Mutating a nanobody against HemY

The target is the bacterial heme biosynthesis protein HemY: MIKLTENAVKEIKRVIVENNLPEDTGIRIGIKGGGCAGFTYVFDFDNKPGEFDEIFESGGVRVFADRKSLLYIDGTEVDFNTTLMDRGFKFNNPKAEAACGCGTSFSPKQPSFG

The starting nanobody, numbered sequentially along its chain, is: QVQLVESGGGLVQAGGSLKVSCAASGRTSSIKAIAWFRQAPGKEREFVSGIERYFGPVYADSVKGRFTISRDNTKNTVSLQMDSLKPEDTAVYYCAAARAFPANPSRREAYDYWGQGTQVTVSS

Modelled complex:
């Protein structure tokens, strides 16, 4: 399950409307890179799910992700930061710190120690 | 397949300005984002600025207010205007292109195609 915040939904819908994308357009979420500490998030706008995609809906927006990517990104919340200093989509993945060594396995986020 | 060629590098005095350009050729319709990275001697390659099809430009904190990225769709070029240059801006500047939008444009792993680089040298 991938969730979109209200800010992320607003920005995705703005892109769809302002660029005259098809009405059935959603957002595709994925990762690139490999090995330990090398993964990064990518996204695209798409209306055609692939054979190995999972499809979710959040805030009236369809979300596409392939099953391989979901091994690493399931449970991610996608936000959009509107501040001038850090404008853009933000990915909050509870599994991300656990992948810092390897990227092929995840463990729960460790409690921080000050 | 996409090819990227950088141009416009050179030597400039501190406080001066320089413009580097990236020309894209090949299957350029598949490109969602183009970015500039730079690498100084002995350092890792770092993000400078990026421009995406549907989103406004993005800048690293170290260059905000001094650098301006722009796109010329008629010539399939992306340019980086560099003003108020400092000696620490000295680096090889690389153009990179991505087939999907980078969620974090500073991550080089998001970029599929890379140019050979152009040298920028800022003298004090």
């Amino acid at each position: 399950m991938i969730k979109l915040t209200e800010n992320a939904v607003k920005e995705i819908k703005r892109v769809i409307v302002e660029n005259n994308l098809p009405e059935d357009t959603g957002i595709r979420i994925g990762i690139k890179g490999g090995g330990c500490a090398g993964f990064t998030y990518v996204f695209d706008f798409d209306n055609k799910p692939g054979e190995f995609d999972e499809i979710f809906e959040s805030g009236g927006v369809r979300v596409f992700a392939d099953r391989k990517s979901l091994l690493y990104i399931d449970g991610t919340e996608v936000d959009f930061n509107t501040t001038l200093m850090d404008r853009g989509f933000k990915f909050n993945n509870p599994k991300a710190e656990a992948a810092c060594g390897c990227g092929t396995s995840f463990s729960p986020k460790q409690p921080s120690f000050g | 397949q996409v090819q990227l060629v950088e141009s416009g590098g050179g030597l400039v005095q501190a406080g001066g300005s320089l413009k580097v350009s990236c020309a894209a050729s090949g299957r350029t319709s598949s490109i969602k984002a183009i970015a500039w990275f730079r690498q100084a001697p002995g350092k890792e390659r770092e993000f400078v600025s990026g421009i995406e099809r549907y989103f406004g430009p993005v800048y690293a904190d170290s260059v905000k207010g001094r650098f301006t990225i722009s796109r010329d769709n008629t010539k399939n070029t992306v340019s980086l205007q560099m003003d108020s240059l400092k000696p620490e801006d000295t680096a090889v500047y690389y153009c990179a292109a991505a087939r999907a939008f980078p969620a974090n444009p500073s991550r080089r792993e998001a970029y599929d195609y890379w140019g050979q680089g152009t040298q920028v040298t800022v003298s004090s």

Every structure here is a computer model, and every verdict on binding comes from a predicted interface score rather than a measurement.

1. The binder's Phe55, in CDR2, lies against target Glu11, Val15, Phe43, Phe45 and Phe89, and its Asp112, in CDR3, forms a salt bridge with target Lys32. What do Phe55Arg and Asp112Ser do? Prediction: binding is greatly reduced, and the model finds no reliable pose. Putting a charge in a mostly hydrophobic patch and removing a salt bridge could each be costly. The starting design remains the template, the best design so far.

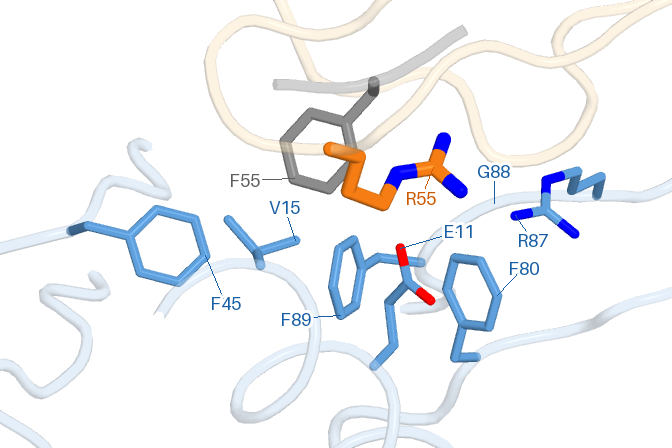
Phe55Arg near target Glu11, Val15, Phe45 and Phe89, with the old side chain gray, the new one orange and target residues blue. In every panel, a dashed line is a polar contact in that particular model; some don't hold up in repeat predictions, and the text doesn't count them.

2. In CDR3, Ala100 touches target Val42, Arg107 touches target Thr40, and Arg108 has no stable partner. How does a mutant with Ala100Val, Arg107Ala and Arg108Ala compare? Prediction: it is superior by the score and becomes the template. Val100 and Ala107 keep the same partners. Valine may cover Val42 more fully, and neither arginine had a salt bridge to the target to lose, but the three effects cannot be separated.

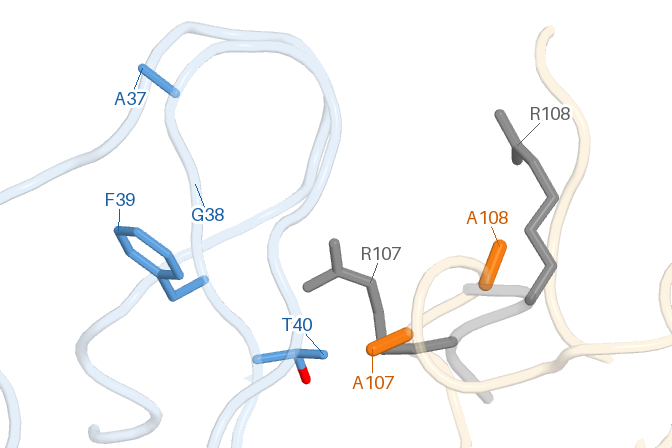
Arg107Ala and Arg108Ala, with target Ala37, Gly38, Phe39 and Thr40.

3. Ser106 of CDR3 makes no lasting target contact, while nearby Glu109 rests on target Gly34. What follows from Ser106Ile and Glu109Asp? Prediction: the pair is computed to be strongly unfavorable. Ile106 finds no partner, and Asp109 touches target Gly35 instead. Binder Lys64 gains target Leu84, but Ala107 loses target Thr40. A shorter acid or a bulkier residue at 106 may reposition the loop.

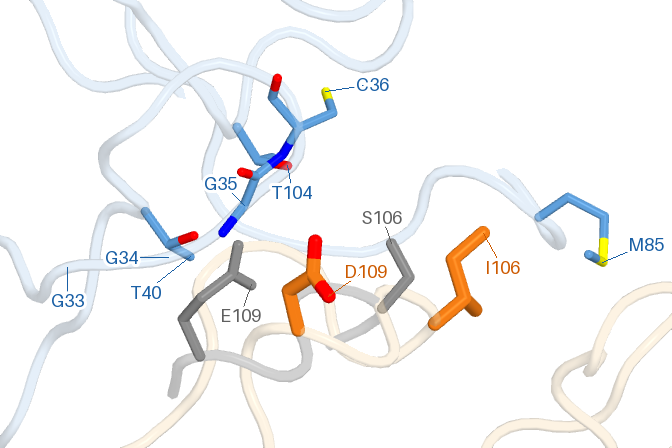
Glu109Asp and Ser106Ile, with target Gly34, Gly35 and Thr40.

4. Pro102 of CDR3 grazes target Tyr41, Val42 and Phe43, and Glu109 sits on target Gly34. What is the effect of Pro102Leu with Glu109Thr? Prediction: binding is much reduced. Leu102 makes the same faint contacts, and Thr109 hydrogen-bonds to the backbone of target Gly35. These contacts do not explain the drop, although this mutant, like the previous one, gives up Glu109.

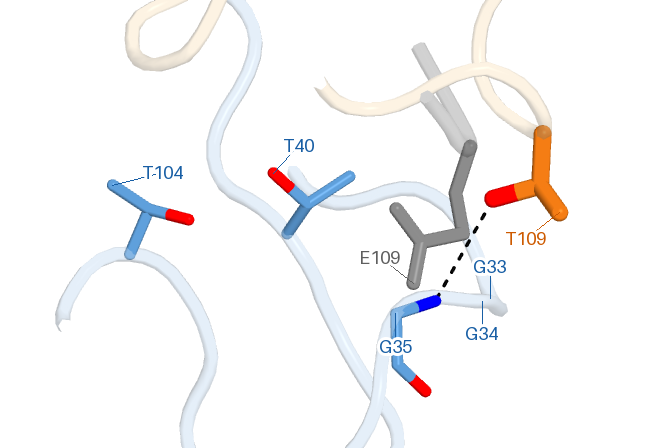
Glu109Thr beside target Gly33, Gly34, Gly35 and Thr40.

5. Neither Ile31 in CDR1 nor Ser106 in CDR3 touches the target consistently. How do Ile31Leu and Ser106Gly fare? Prediction: binding is improved, and both mutations enter the template. Neither new residue gains a steady contact, so the cause is probably indirect. Glycine allows backbone angles that serine and isoleucine disfavor, which might help CDR3 settle.

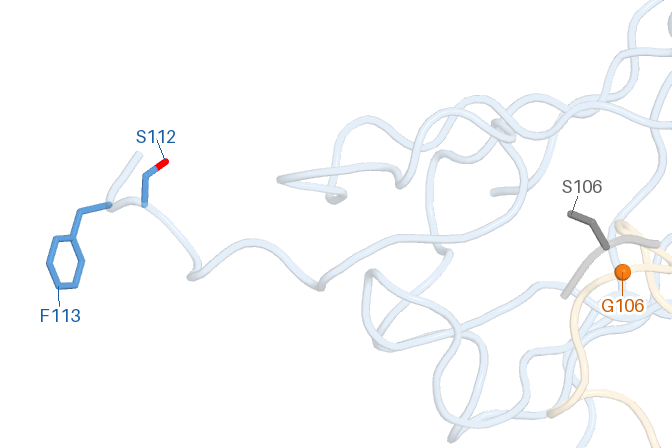
Ser106Gly, with target Ser112 and Phe113.

6. The binder's Lys32, in CDR1, pairs with target Asp44. Tyr54 in CDR2 covers target Val15, Asn19, Leu21 and Phe45, and Ala107 meets target Thr40. What happens with Lys32Asn, Tyr54His and Ala107His? Prediction: the mutant is far inferior by the score and has no dependable pose. Asparagine cannot form the salt bridge, and histidine offers less hydrophobic surface than tyrosine; either could contribute, as could the added bulk at 107.

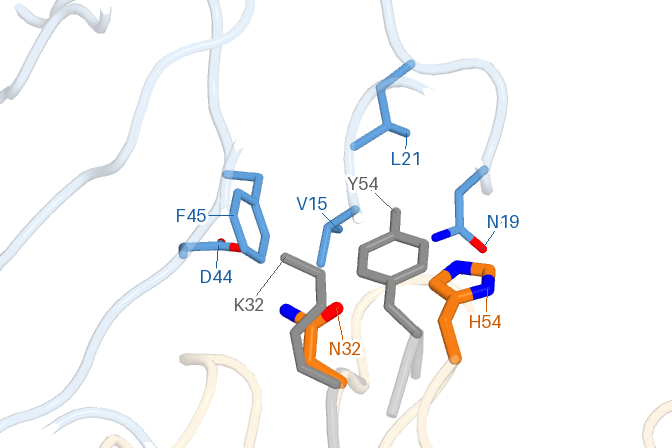
Tyr54His and Lys32Asn overlaid on the template's pose, with target Val15, Asn19, Asp44 and Phe45.

7. In CDR3, Arg99 brushes target Asp44, and Asp112 pairs with target Lys32. Phe101 makes a backbone-to-backbone hydrogen bond with target Phe43 and lies against target residues 43 to 45. What do Arg99Tyr, Phe101Leu and Asp112Asn bring? Prediction: they are computed to be highly unfavorable, leaving the placement uncertain. Asparagine keeps aspartate's shape without its charge, so the lost salt bridge is a suspect, alongside the lost ring and the lost arginine.

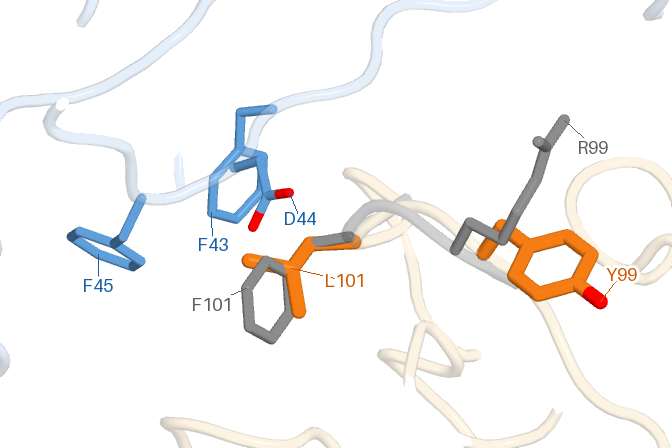
Phe101Leu and Arg99Tyr, with target Phe43, Asp44 and Phe45.

8. Val100 contacts target Val42, and Asp112 offsets the charge of target Lys32. What comes of Val100Gly with Asp112Lys? Prediction: binding falls steeply, and no trustworthy complex emerges. Lysine would probably repel the target's lysine, while glycine leaves no side chain to meet Val42.

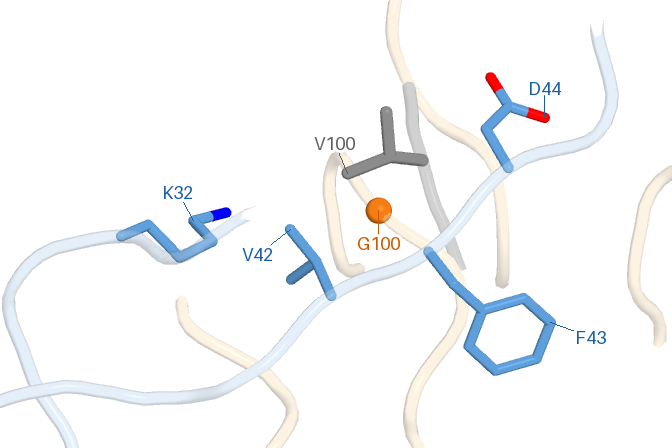
Val100Gly, with target Lys32, Val42, Phe43 and Asp44.

9. In the current template, Phe55 touches target Val15, Phe43, Phe45 and Phe89. Glu109 lies along target Gly34, Gly35 and Thr40 and hydrogen-bonds to the Gly35 backbone. How do Phe55Ile and Glu109Arg compare? Prediction: the score puts this mutant far below the template, with its pose unresolved. Isoleucine may be too small for the aromatic patch, and arginine cannot accept a hydrogen bond as glutamate does.

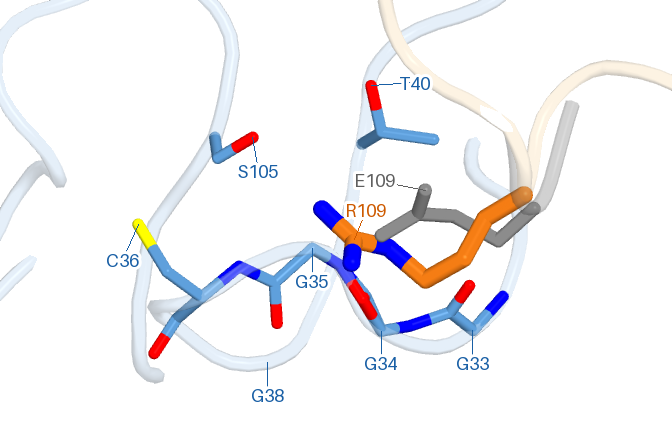
Glu109Arg overlaid on the template's pose, with target Gly34, Gly35 and Thr40.

10. Tyr54 and Phe101 both touch target Phe45, and Val100 sits on target Val42. What results from Tyr54Met, Val100Trp and Phe101Asp? Prediction: binding is sharply reduced, and the model cannot place the binder with confidence. Plausibly, Phe45 misses the two rings, tryptophan crowds Val42, or Asp101 is repelled by target Asp44.

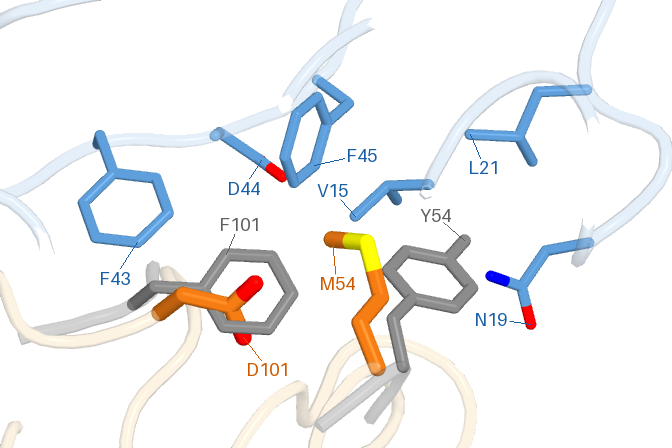
Tyr54Met and Phe101Asp overlaid on the template's pose, with target Val15, Phe43, Asp44 and Phe45.

11. Phe55 sits among target Val15, Phe43, Phe45 and Phe89, and Val100 against target Val42. What do Phe55Tyr and Val100Gln change? Prediction: the combination is computed to be very unfavorable. Tyr55 gains a hydrogen bond to target Glu11 and keeps Val15 and Phe43, but loses Phe45 and Phe89. Gln100 still touches Val42. The new bond may not repay the lost packing, or a polar amide may suit Val42 poorly.

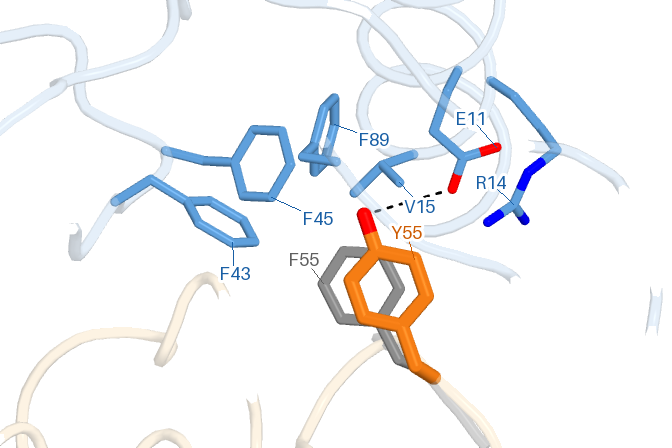
Phe55Tyr among target Glu11, Val15, Phe43, Phe45 and Phe89.

12. Binder Lys32 and Asp112 form salt bridges with target Asp44 and Lys32 respectively, and Glu109 bonds to the target's Gly35 backbone. What about Lys32Leu, Glu109Gln and Asp112Ser together? Prediction: the mutant is far inferior by the score, with no convincing pose. Removing both salt bridges is a likely cause, and neutralizing 109 may add to it.

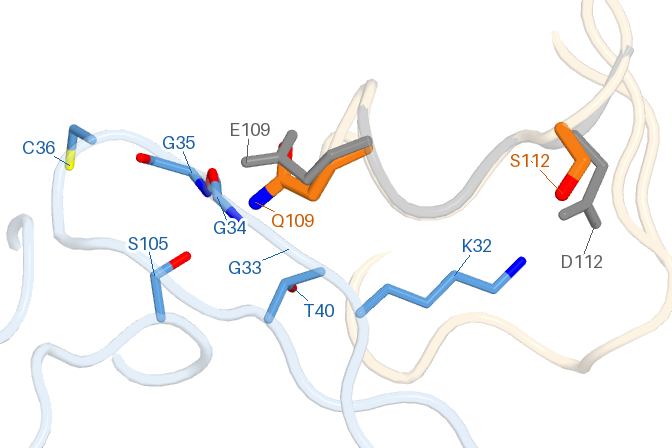
Glu109Gln and Asp112Ser overlaid on the template's pose, with target Lys32, Gly34, Gly35 and Thr40.

13. Binder Lys32, Tyr54 and Phe101 converge around target Asp44 and Phe45. How does that region respond to Lys32His, Tyr54Arg and Phe101Met? Prediction: binding is heavily reduced, and the docking is again uncertain. Histidine is shorter than lysine and usually neutral, so it probably pairs poorly with Asp44, while Phe45 loses two aromatic neighbors.

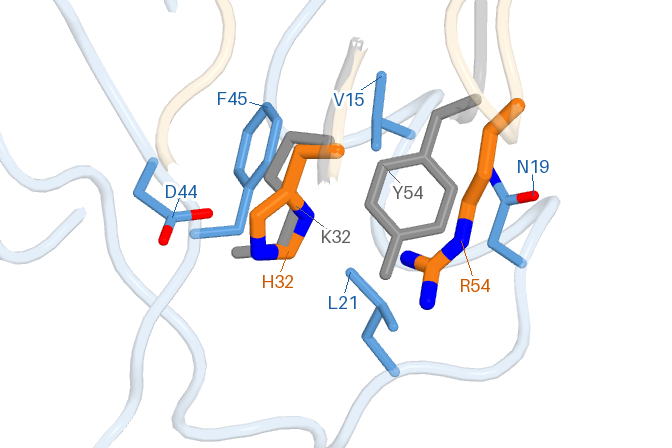
Tyr54Arg and Lys32His overlaid on the template's pose, with target Val15, Asn19, Asp44 and Phe45.

14. Ala33 in CDR1 has no regular target contact, Phe55 occupies the hydrophobic patch, and Pro102 skims target residues 41 to 43. What do Ala33Ile, Phe55Trp and Pro102Ile do? Prediction: they are computed to be favorable, and this mutant becomes the template. Trp55 hydrogen-bonds to target Glu11 while keeping Val15, Phe43, Phe45 and Phe89, a combination Tyr55 did not achieve. Ile33 stays out of contact, and Ile102 touches only lightly. The pose shifts: binder Ala110 gains target Lys32, while Tyr54, Phe101 and Asn104 lose target Leu21, Asp44 and Thr104 respectively. Tryptophan is an appealing explanation, but no mutant isolates it.

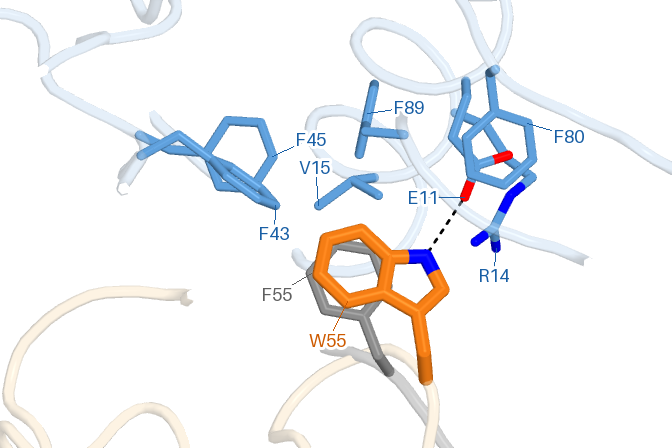
Phe55Trp among target Glu11, Val15, Phe43, Phe45 and Phe89.

15. In CDR3, Ala103 shares a backbone hydrogen bond with target Tyr41 and touches both it and target Phe91. Pro105 has no steady partner, and Ala110 contacts target Lys32, including through a backbone hydrogen bond. What follows from Ala103Thr, Pro105Asp and Ala110Val? Prediction: binding is greatly reduced. Thr103 keeps Phe91 but loses Tyr41 and its bond. Val110 touches Lys32 and target Thr40 without the hydrogen bond, and Asp105 gains nothing. The branched side chains may keep the backbone from approaching closely enough.

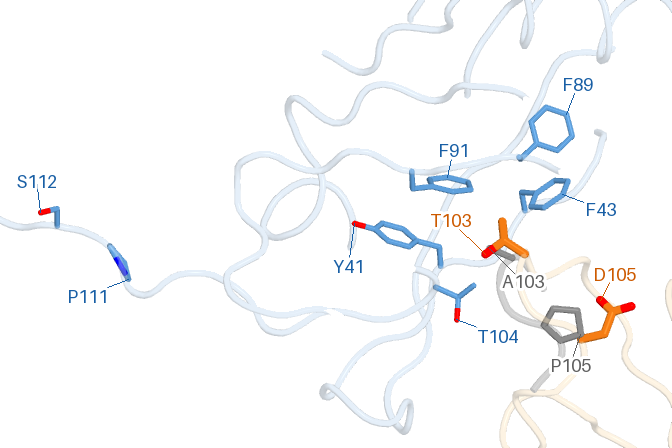
Ala103Thr and Pro105Asp, with target Tyr41, Phe43, Phe89 and Phe91.

16. Glu52 in CDR2 grazes target Phe113, and Asn104 in CDR3 grazes target Thr40 and residues 109 to 111. Phe101 bonds to the target's Phe43 backbone and packs against Phe43 and Phe45. How do Glu52Tyr, Phe101Leu and Asn104Gln fare? Prediction: the mutant is inferior by the score, though less drastically than the previous one. Leu101 preserves phenylalanine's contacts, Tyr52 has no stable partner, and Gln104 skims target Thr40 and Tyr41. The pose moves and Trp55 loses its bond to target Glu11, which may account for the decline.

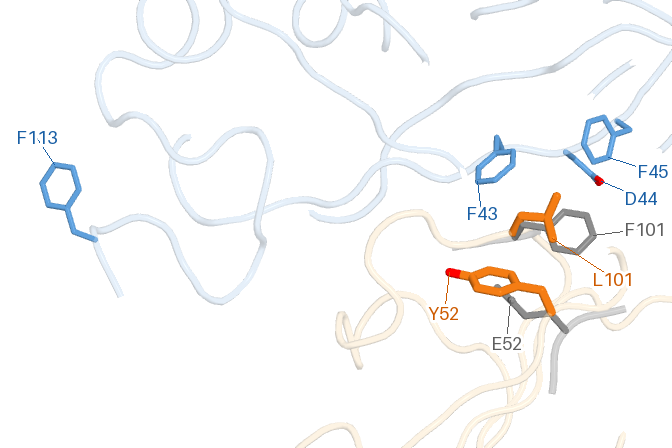
Phe101Leu and Glu52Tyr, with target Phe43, Asp44, Phe45 and Phe113.

17. Leu31 makes no lasting contact, Val58 in CDR2 rests on target Phe113, and Ala107 on target Thr40. What is the effect of Leu31Ile, Val58Phe and Ala107Arg? Prediction: the set is computed to be strongly unfavorable. Ile31 remains out of contact and Arg107 keeps Thr40, but Phe58 loses Phe113. In the shifted pose, Phe101 regains target Asp44 and Ala110 leaves target Lys32. Phenylalanine may be too large at 58, and the two reversions may also undo earlier gains.

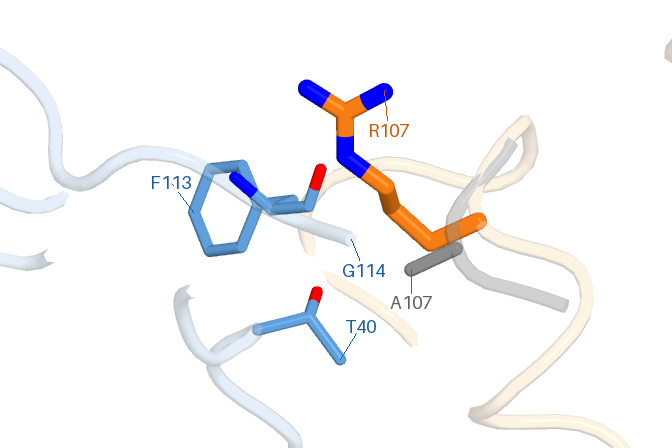
Ala107Arg, with target Thr40, Phe113 and Gly114.

18. Tyr54 covers target Val15, Asn19 and Phe45, while Arg99 and Ile102 lightly touch target Asp44 and residues 40 to 43 respectively. What happens with Tyr54Gly, Arg99Gly and Ile102Pro? Prediction: binding is much reduced, with no credible pose. Earlier templates tolerated proline at 102, so the glycines are likelier causes, especially the one that removes tyrosine's packing.

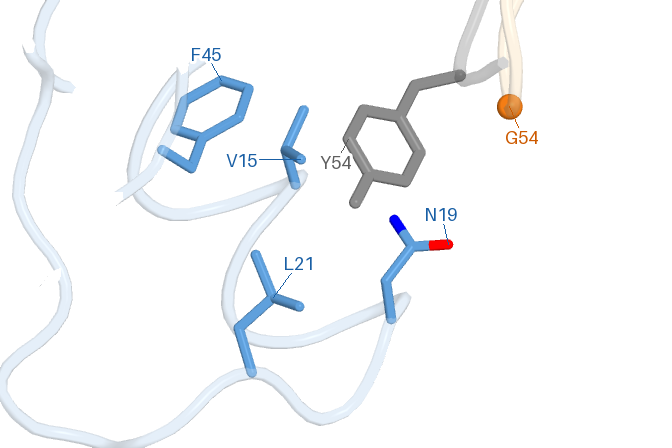
Tyr54Gly overlaid on the template's pose, with target Val15, Asn19, Leu21 and Phe45.

The best design is mutant 14, which carries Ile31Leu, Ala33Ile, Phe55Trp, Ala100Val, Pro102Ile, Ser106Gly, Arg107Ala and Arg108Ala. It is far superior to the start by the score, and its interface is modelled with confidence. Its sequence is: QVQLVESGGGLVQAGGSLKVSCAASGRTSSLKIIAWFRQAPGKEREFVSGIERYWGPVYADSVKGRFTISRDNTKNTVSLQMDSLKPEDTAVYYCAAARVFIANPGAAEAYDYWGQGTQVTVSS

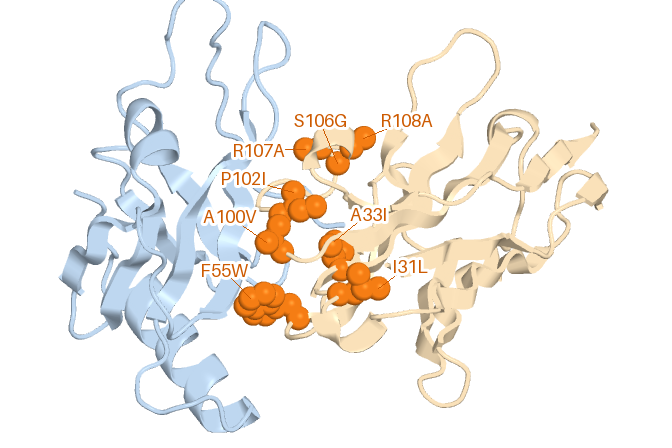
The final complex, with the target pale blue, the binder pale orange and side chains that differ from the start as orange spheres.

What does HemY want from a binder? Because mutations came in groups, advice on any one position is an inference. The predictions favor aromatic side chains on the patch around target Val15, Phe43, Phe45 and Phe89: Tyr54, Phe101 and, at 55, a tryptophan that also reaches target Glu11. They favor a CDR3 whose backbone bonds to target Phe43 and Tyr41 through positions 101 and 103, with small hydrophobic residues at 100, 103, 107 and 110, and Val58 against target Phe113. They also favor keeping two salt bridges, binder Lys32 to target Asp44 and binder Asp112 to target Lys32, along with binder Glu109.

The predictions argue against neutralizing or reversing those charges, replacing Tyr54, putting charged residues in the aromatic patch, trading that patch's packing for a hydrogen bond, and adding bulk where the CDR3 backbone meets the target.